Nanobody design against a DUF4288 domain-containing protein

The starting design is a 125-residue nanobody whose CDR2 and CDR3 loops sit against a largely beta-stranded surface of the target, a DUF4288 domain-containing protein from Pseudomonadota. Every structure and effect on binding described here is computed by a prediction model rather than measured.

Target sequence: MPLEQHIYEFSLYNSEVRDLIQAGERHNQLDDGWADQRYIQVRAQDEAKAKTEIERRYPERKGYVYSSVIKFDD

Starting nanobody: QVQLQESGGGLVQAGGSLRLSCAASGRTSDISLVGWFRKAPGKEREFVAAIIGSIDRIYYADSVKGRFAFSRDNAKNTVYLQMNSLKPEDTAVYYCVAIDKSKSLSLSSSAMDYWGQGTQVTVSS

Predicted structure:
């Protein structure tokens, strides 16, 4: 049985980039755009699985800050 | 508790414009999402537009993108829906909706904790 998939949109930014930009500097690996919110969609069975997947790509230990998540599908 | 009051509905010719308003009162600091749904006769409630207040992220249904514009006046606890290039298929009762900040965010009608009374929009051909 195929499990139903939903689209979750996370909003996140990188605090290391934000702090550097505010200090007049630039991050050596991440672009300046990470100082502002970005919106990334993940298809998953539920919110917890969506969070696990996106945290693999944008881990909090690397400075990413998650601001919100919203479920698109009903 | 939160109360939502819509206004601005009416009769307009196709191609015309209307602006809907939704004034929120009560414990408005408890709102994490506010938006608009519409209900046409014989159809299910349809998502129109919404904002996540904490990050100012606005979502639109594909059917209204480019024609409707959502805006907010935080000082008045009021949101607006500017509806341009109206079509007969936009005819519906429009509801202001909101989600309590203690709840998960969703664009589903079943996720909405608060509903206004509705305002009729009729677009004549």

Numbering is sequential along each chain, with no antibody scheme. In CDR2, I52 rests on target I70, and R57 forms a salt bridge with target E9 while lying against target Y39. Binder Y59 hydrogen-bonds to target E9 and packs against target E9, I70 and F72. In CDR3, L105 covers target V69 and I70, L107 covers target I70 and F72, and both leucines pair backbone to backbone with target K71. Binder S108 hydrogen-bonds to target D74. All mutations are in the binder, and each variant is built on and compared with the best design so far.

I52->K + I55->A ranks worse than the starting design and is dropped. Binder I52 lay on target I70, while I55 only grazed target S11, Q37, Y39, S67 and S68. The variant cannot be placed reliably. A charge beside the nonpolar target I70 is a plausible cause, but the two mutations are not separated.

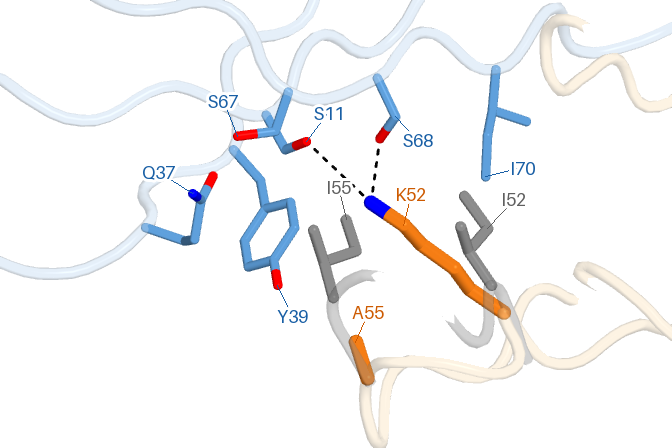
I52->K + I55->A near target S11, Q37, Y39, S67, S68 and I70, with old side chains gray, new ones orange and target residues blue. These views use one predicted model apiece and draw its polar contacts as dashes; the discussion ignores those that don't recur across predictions.

S104->K leaves predicted affinity about the same and is not kept. The serine hardly reaches target E47, on a helix, whereas lysine forms a salt bridge with it. Such a pair may gain little because both charges already interact well with water.

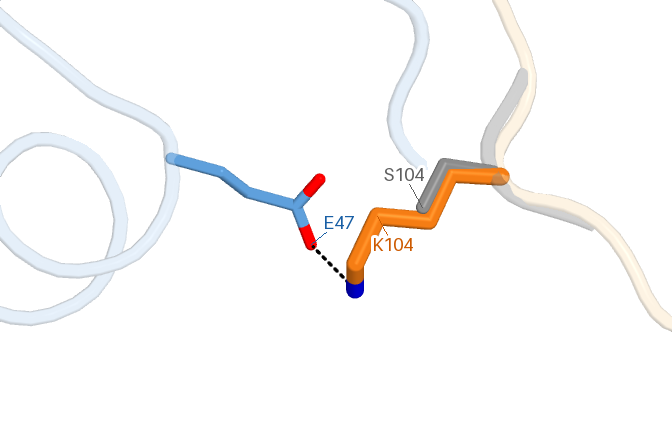
S104->K beside target E47.

With S104->R, the predicted effect is neutral, and serine stays. Arginine also turns the faint contact with target E47 into a salt bridge, so neither positive side chain draws a benefit from this pairing.

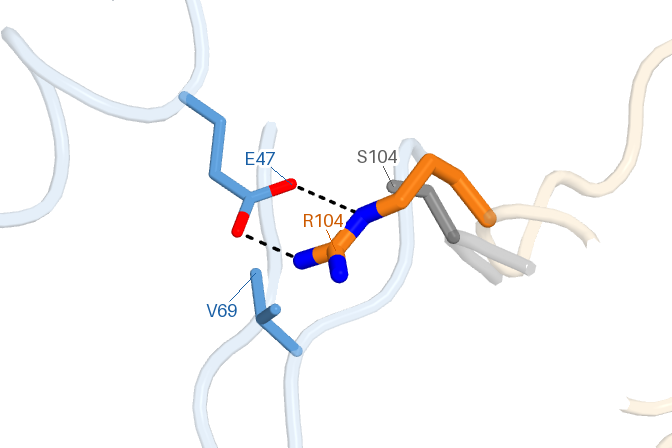
S104->R with target E47 and V69.

R57->I is expected to hurt and is set aside. Arginine paired with target E9 and leaned on target Y39; with isoleucine, the model finds no convincing binding arrangement. A short, branched hydrocarbon cannot complement the glutamate's charge, which probably contributes.

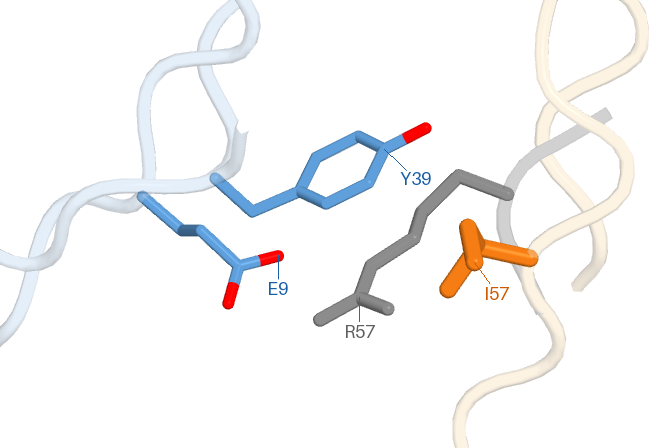
R57->I with target E9 and Y39.

S106->E ranks level with the starting design, which is retained. Serine only skims target I70 and K71. Glutamate packs against target K71, and binder S108 gains contact with target D73, but the new negative charge also lies near that aspartate. Added packing and repulsion may cancel.

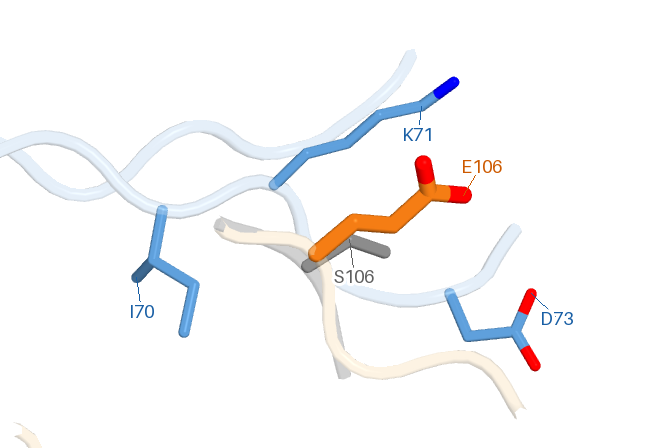
S106->E among target I70, K71 and D73.

For Y59->F, predicted affinity is essentially unchanged, and tyrosine stays. Removing the hydroxyl loses the hydrogen bond to target E9, while the ring still lies against target E9, I70 and F72. In this background, ring packing seems to matter more than the bond.

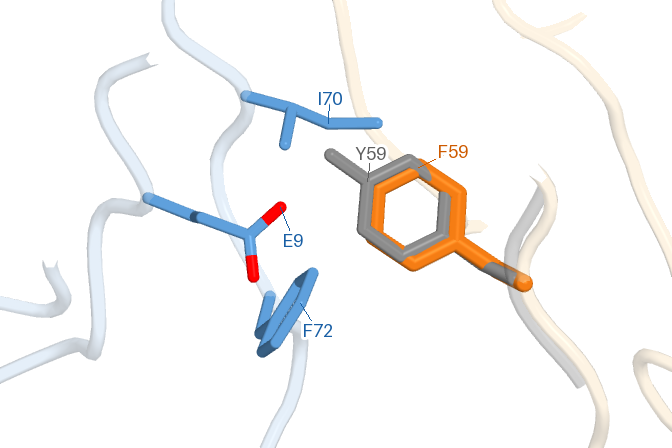
Y59->F with target E9, I70 and F72.

Y59->D has a negative predicted effect and is rejected. The ring that covered target I70 and F72 is gone, and the nanobody's placement becomes uncertain. Since phenylalanine is tolerated, the likely problems are lost packing and a negative charge brought toward target E9.

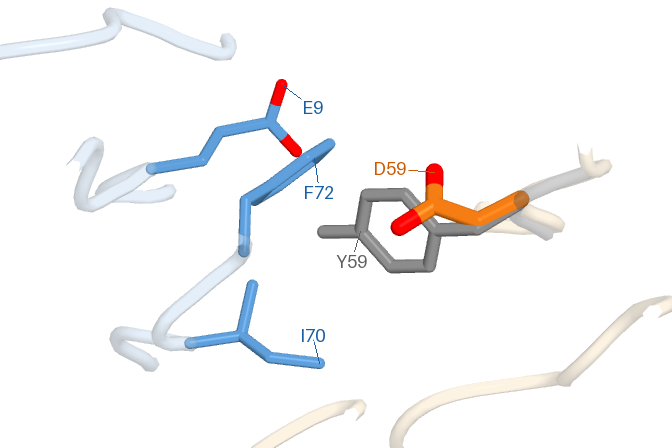
Y59->D overlaid on the earlier design's pose, with target E9, I70 and F72.

L107->T ranks better and becomes the best design so far. Threonine gives up leucine's contact with target I70, keeps the backbone pairing with target K71 and the packing on target F72, and adds a hydrogen bond to the backbone of target D73. Nearby, binder S106 now bonds to the backbone of target K71, and binder S108 rests against target D73. A small polar side chain appears to suit this spot, where the target strand runs into a loop and offers backbone groups as partners.

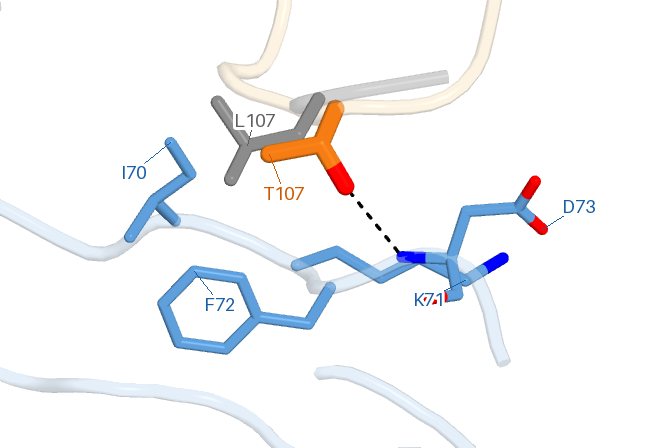
L107->T alongside target I70, K71, F72 and D73.

With T107->A + S108->G, predicted affinity falls sharply, and both are discarded. No dependable complex emerges. Alanine lacks the hydroxyl that threonine offered the backbone of target D73, and glycine removes the serine side chain beside that same residue while making the loop more flexible. Either change could be responsible.

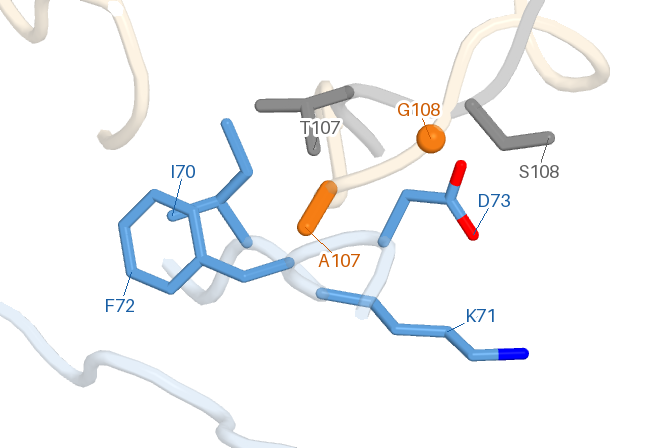
T107->A + S108->G laid onto the earlier design's pose, with target I70, K71, F72 and D73.

Y59->W + S106->T ranks far worse and goes no further. Tyrosine fitted against target E9, I70 and F72, and serine bonded to the backbone of target K71; the variant's position is too uncertain to assign contacts. Both replacements are bulkier, so crowding is possible at either site.

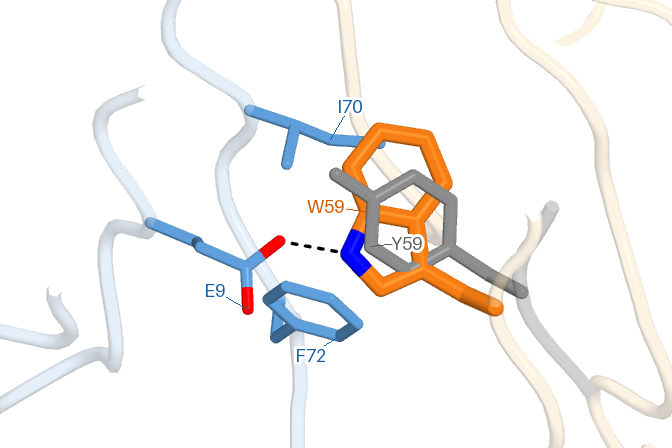
Y59->W with target E9, I70 and F72.

R57->H lowers predicted affinity, so arginine remains. Histidine still packs against target Y39 and even hydrogen-bonds to it, but the salt bridge to target E9 disappears, as does the bond from binder Y59 to that glutamate. Shorter and mostly uncharged, histidine apparently cannot make up for leaving target E9 without these partners.

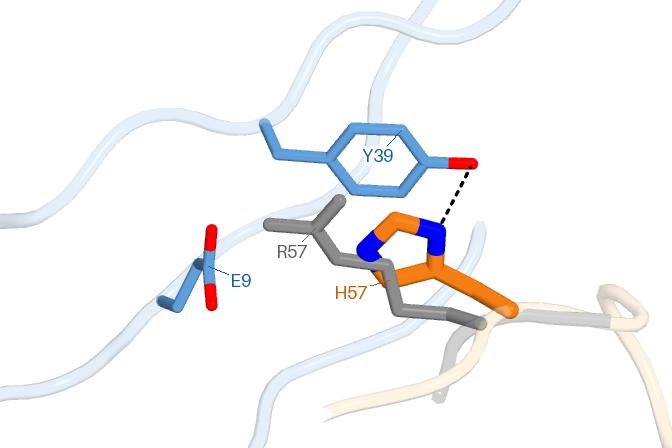
R57->H beside target E9 and Y39.

L33->I + L105->G is expected to hurt and is not adopted. In CDR1, I33 packs on target I70, which L33 only brushed. Binder G105 keeps the backbone pairing with target K71 but loses leucine's packing on target I70. Elsewhere, binder I52 gains contact with target S68 and binder S104 bonds to target E47, while binder S106 loses its bond to target K71. The missing side chain and a looser CDR3 may outweigh the gains, though neither mutation is tested alone.

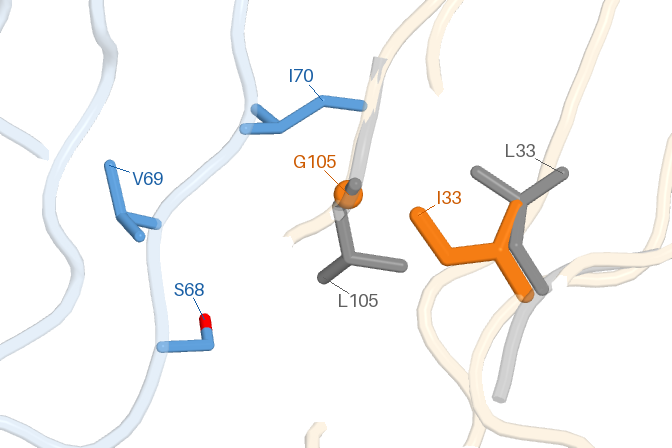
L33->I + L105->G with target S68, V69 and I70.

For G53->L + L105->Q, the predicted effect is positive, and both are carried forward. Glutamine preserves leucine's packing on target I70 and backbone pairing with target K71, and adds hydrogen bonds to target S68 and the backbone of target V69. Its methylene groups can cover a nonpolar surface while its amide meets the strand's polar groups. Binder position 53 has no consistent target contact before or after. The contacts point to glutamine, but a contribution from L53 to loop shape cannot be excluded.

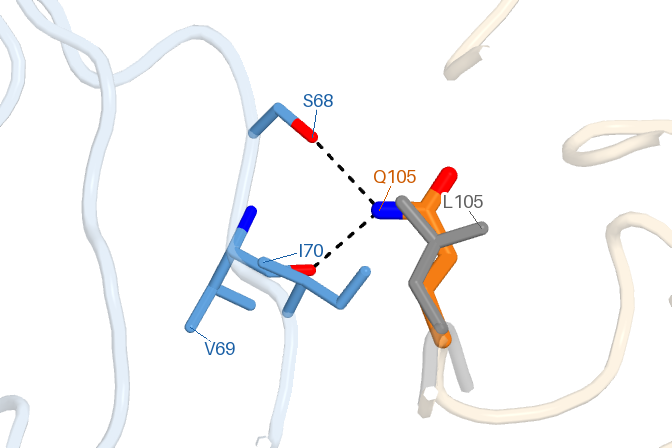
L105->Q with target S68, V69 and I70.

D113->T raises predicted affinity and joins the best design so far. Neither residue at this CDR3 position makes lasting contact with the target, so the contacts do not explain the gain.

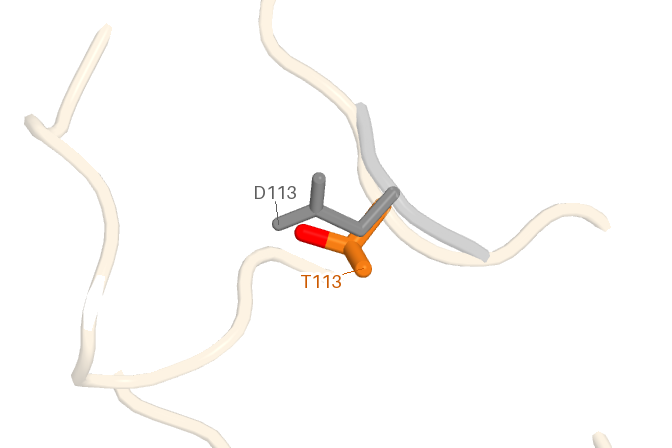
D113->T, with no target residue near enough to be drawn.

S104->N + T107->Y has a strongly negative predicted effect and is dropped. Binder S104 scarcely met target E47, whereas T107 engaged target K71, F72 and D73; the variant has no trustworthy placement. Earlier tolerance at position 104 makes the large tyrosine the likelier cause, although asparagine itself is untested alone.

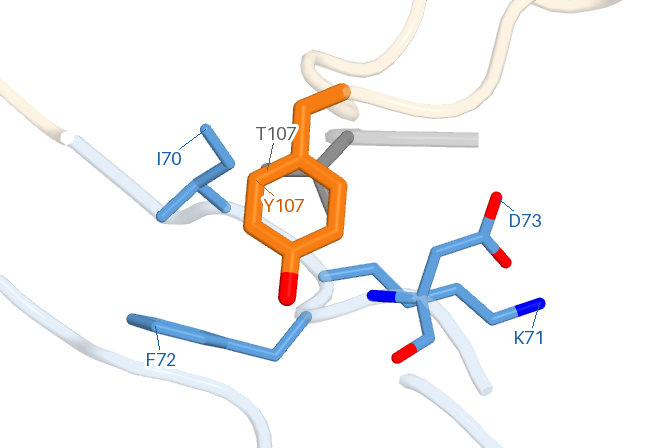
T107->Y with target I70, K71, F72 and D73.

S108->K ranks worse, leaving serine in place. Lysine lies against target D73 as serine did, but forms no salt bridge despite the opposite charges. The contacts give no clear reason for the decline.

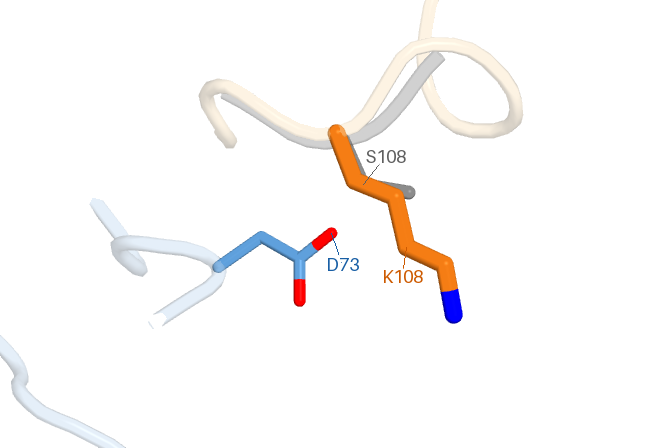
S108->K beside target D73.

R57->Y is expected to hurt greatly and is rejected. Tyrosine maintains the packing on target Y39, and binder I55 gains contact with target S68, but the salt bridge to target E9 is lost. Together with isoleucine and histidine, this suggests that the position needs arginine's charge and reach.

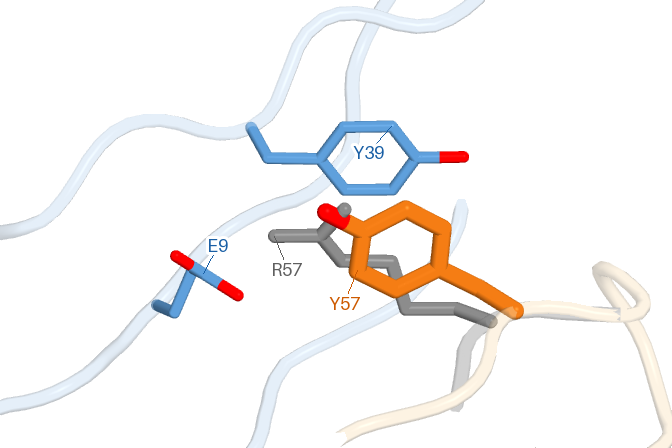
R57->Y with target E9 and Y39.

With Y59->F + S108->Y, predicted affinity falls steeply, and neither is kept. Binder Y59 contacted target E9, I70 and F72, and S108 sat against target D73; now the model cannot dock the nanobody with confidence. Phenylalanine alone was neutral, which casts suspicion on the bulk at position 108, though that comparison was made in the starting design.

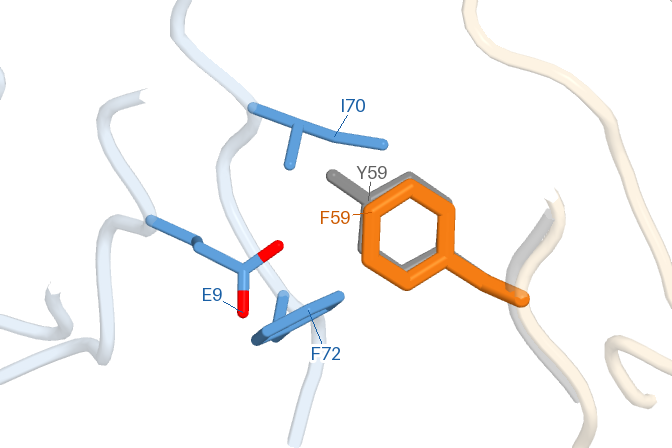
Y59->F superimposed on the earlier design's pose, with target E9, I70 and F72.

S106->G + T107->I ranks far worse and is discarded. Glycine loses serine's bond to the backbone of target K71 and makes only glancing contact. Isoleucine keeps the backbone pairing and packs on target I70 and F72, much like the original leucine, but the bond to target D73 is gone, as is the packing of binder S108 there. Added nonpolar contact seems a poor substitute for these hydrogen bonds, although each mutation's share is unknown.

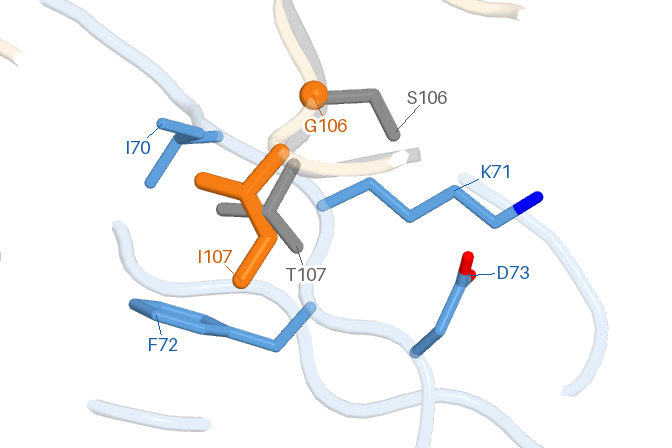
S106->G + T107->I with target I70, K71, F72 and D73.

The best design overall carries G53->L + L105->Q + L107->T + D113->T. It ranks far better than the starting design, and its predicted interface is moderately confident.

Final nanobody: QVQLQESGGGLVQAGGSLRLSCAASGRTSDISLVGWFRKAPGKEREFVAAIILSIDRIYYADSVKGRFAFSRDNAKNTVYLQMNSLKPEDTAVYYCVAIDKSKSQSTSSSAMTYWGQGTQVTVSS

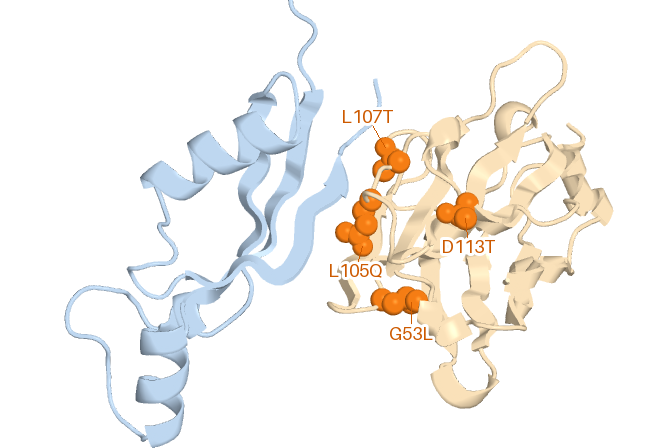
The whole final complex, with the target pale blue, the binder pale orange and side chains that differ from the start as orange spheres.

The predictions favor a binder whose CDR3 follows the target from S68 to D73, pairing with the backbone of target K71 through binder positions 105 and 107. Along this stretch they prefer side chains that both pack and hydrogen-bond: glutamine at 105, reaching target S68 and V69 while covering I70, and threonine at 107, touching target F72 and bonding to the backbone of D73. Serines at 106 and 108 complete the fit against target K71 and D73. Binder T113 is favored for reasons the contacts do not reveal, and L53 and Q105 are supported only as a pair.

In CDR2, the predictions favor arginine at 57 to pair with target E9, a tyrosine-sized ring at 59 over target I70 and F72, and probably a nonpolar residue at 52 against target I70. They argue against giving up the salt bridge from 57, placing aspartate at 59 or placing lysine at 108, and they show no reward for a salt bridge from 104 to target E47. On the less direct evidence of paired mutations, they also disfavor tryptophan at 59, large rings at 107 or 108, and stripping the side chains from 105 to 108 down to glycine or alanine.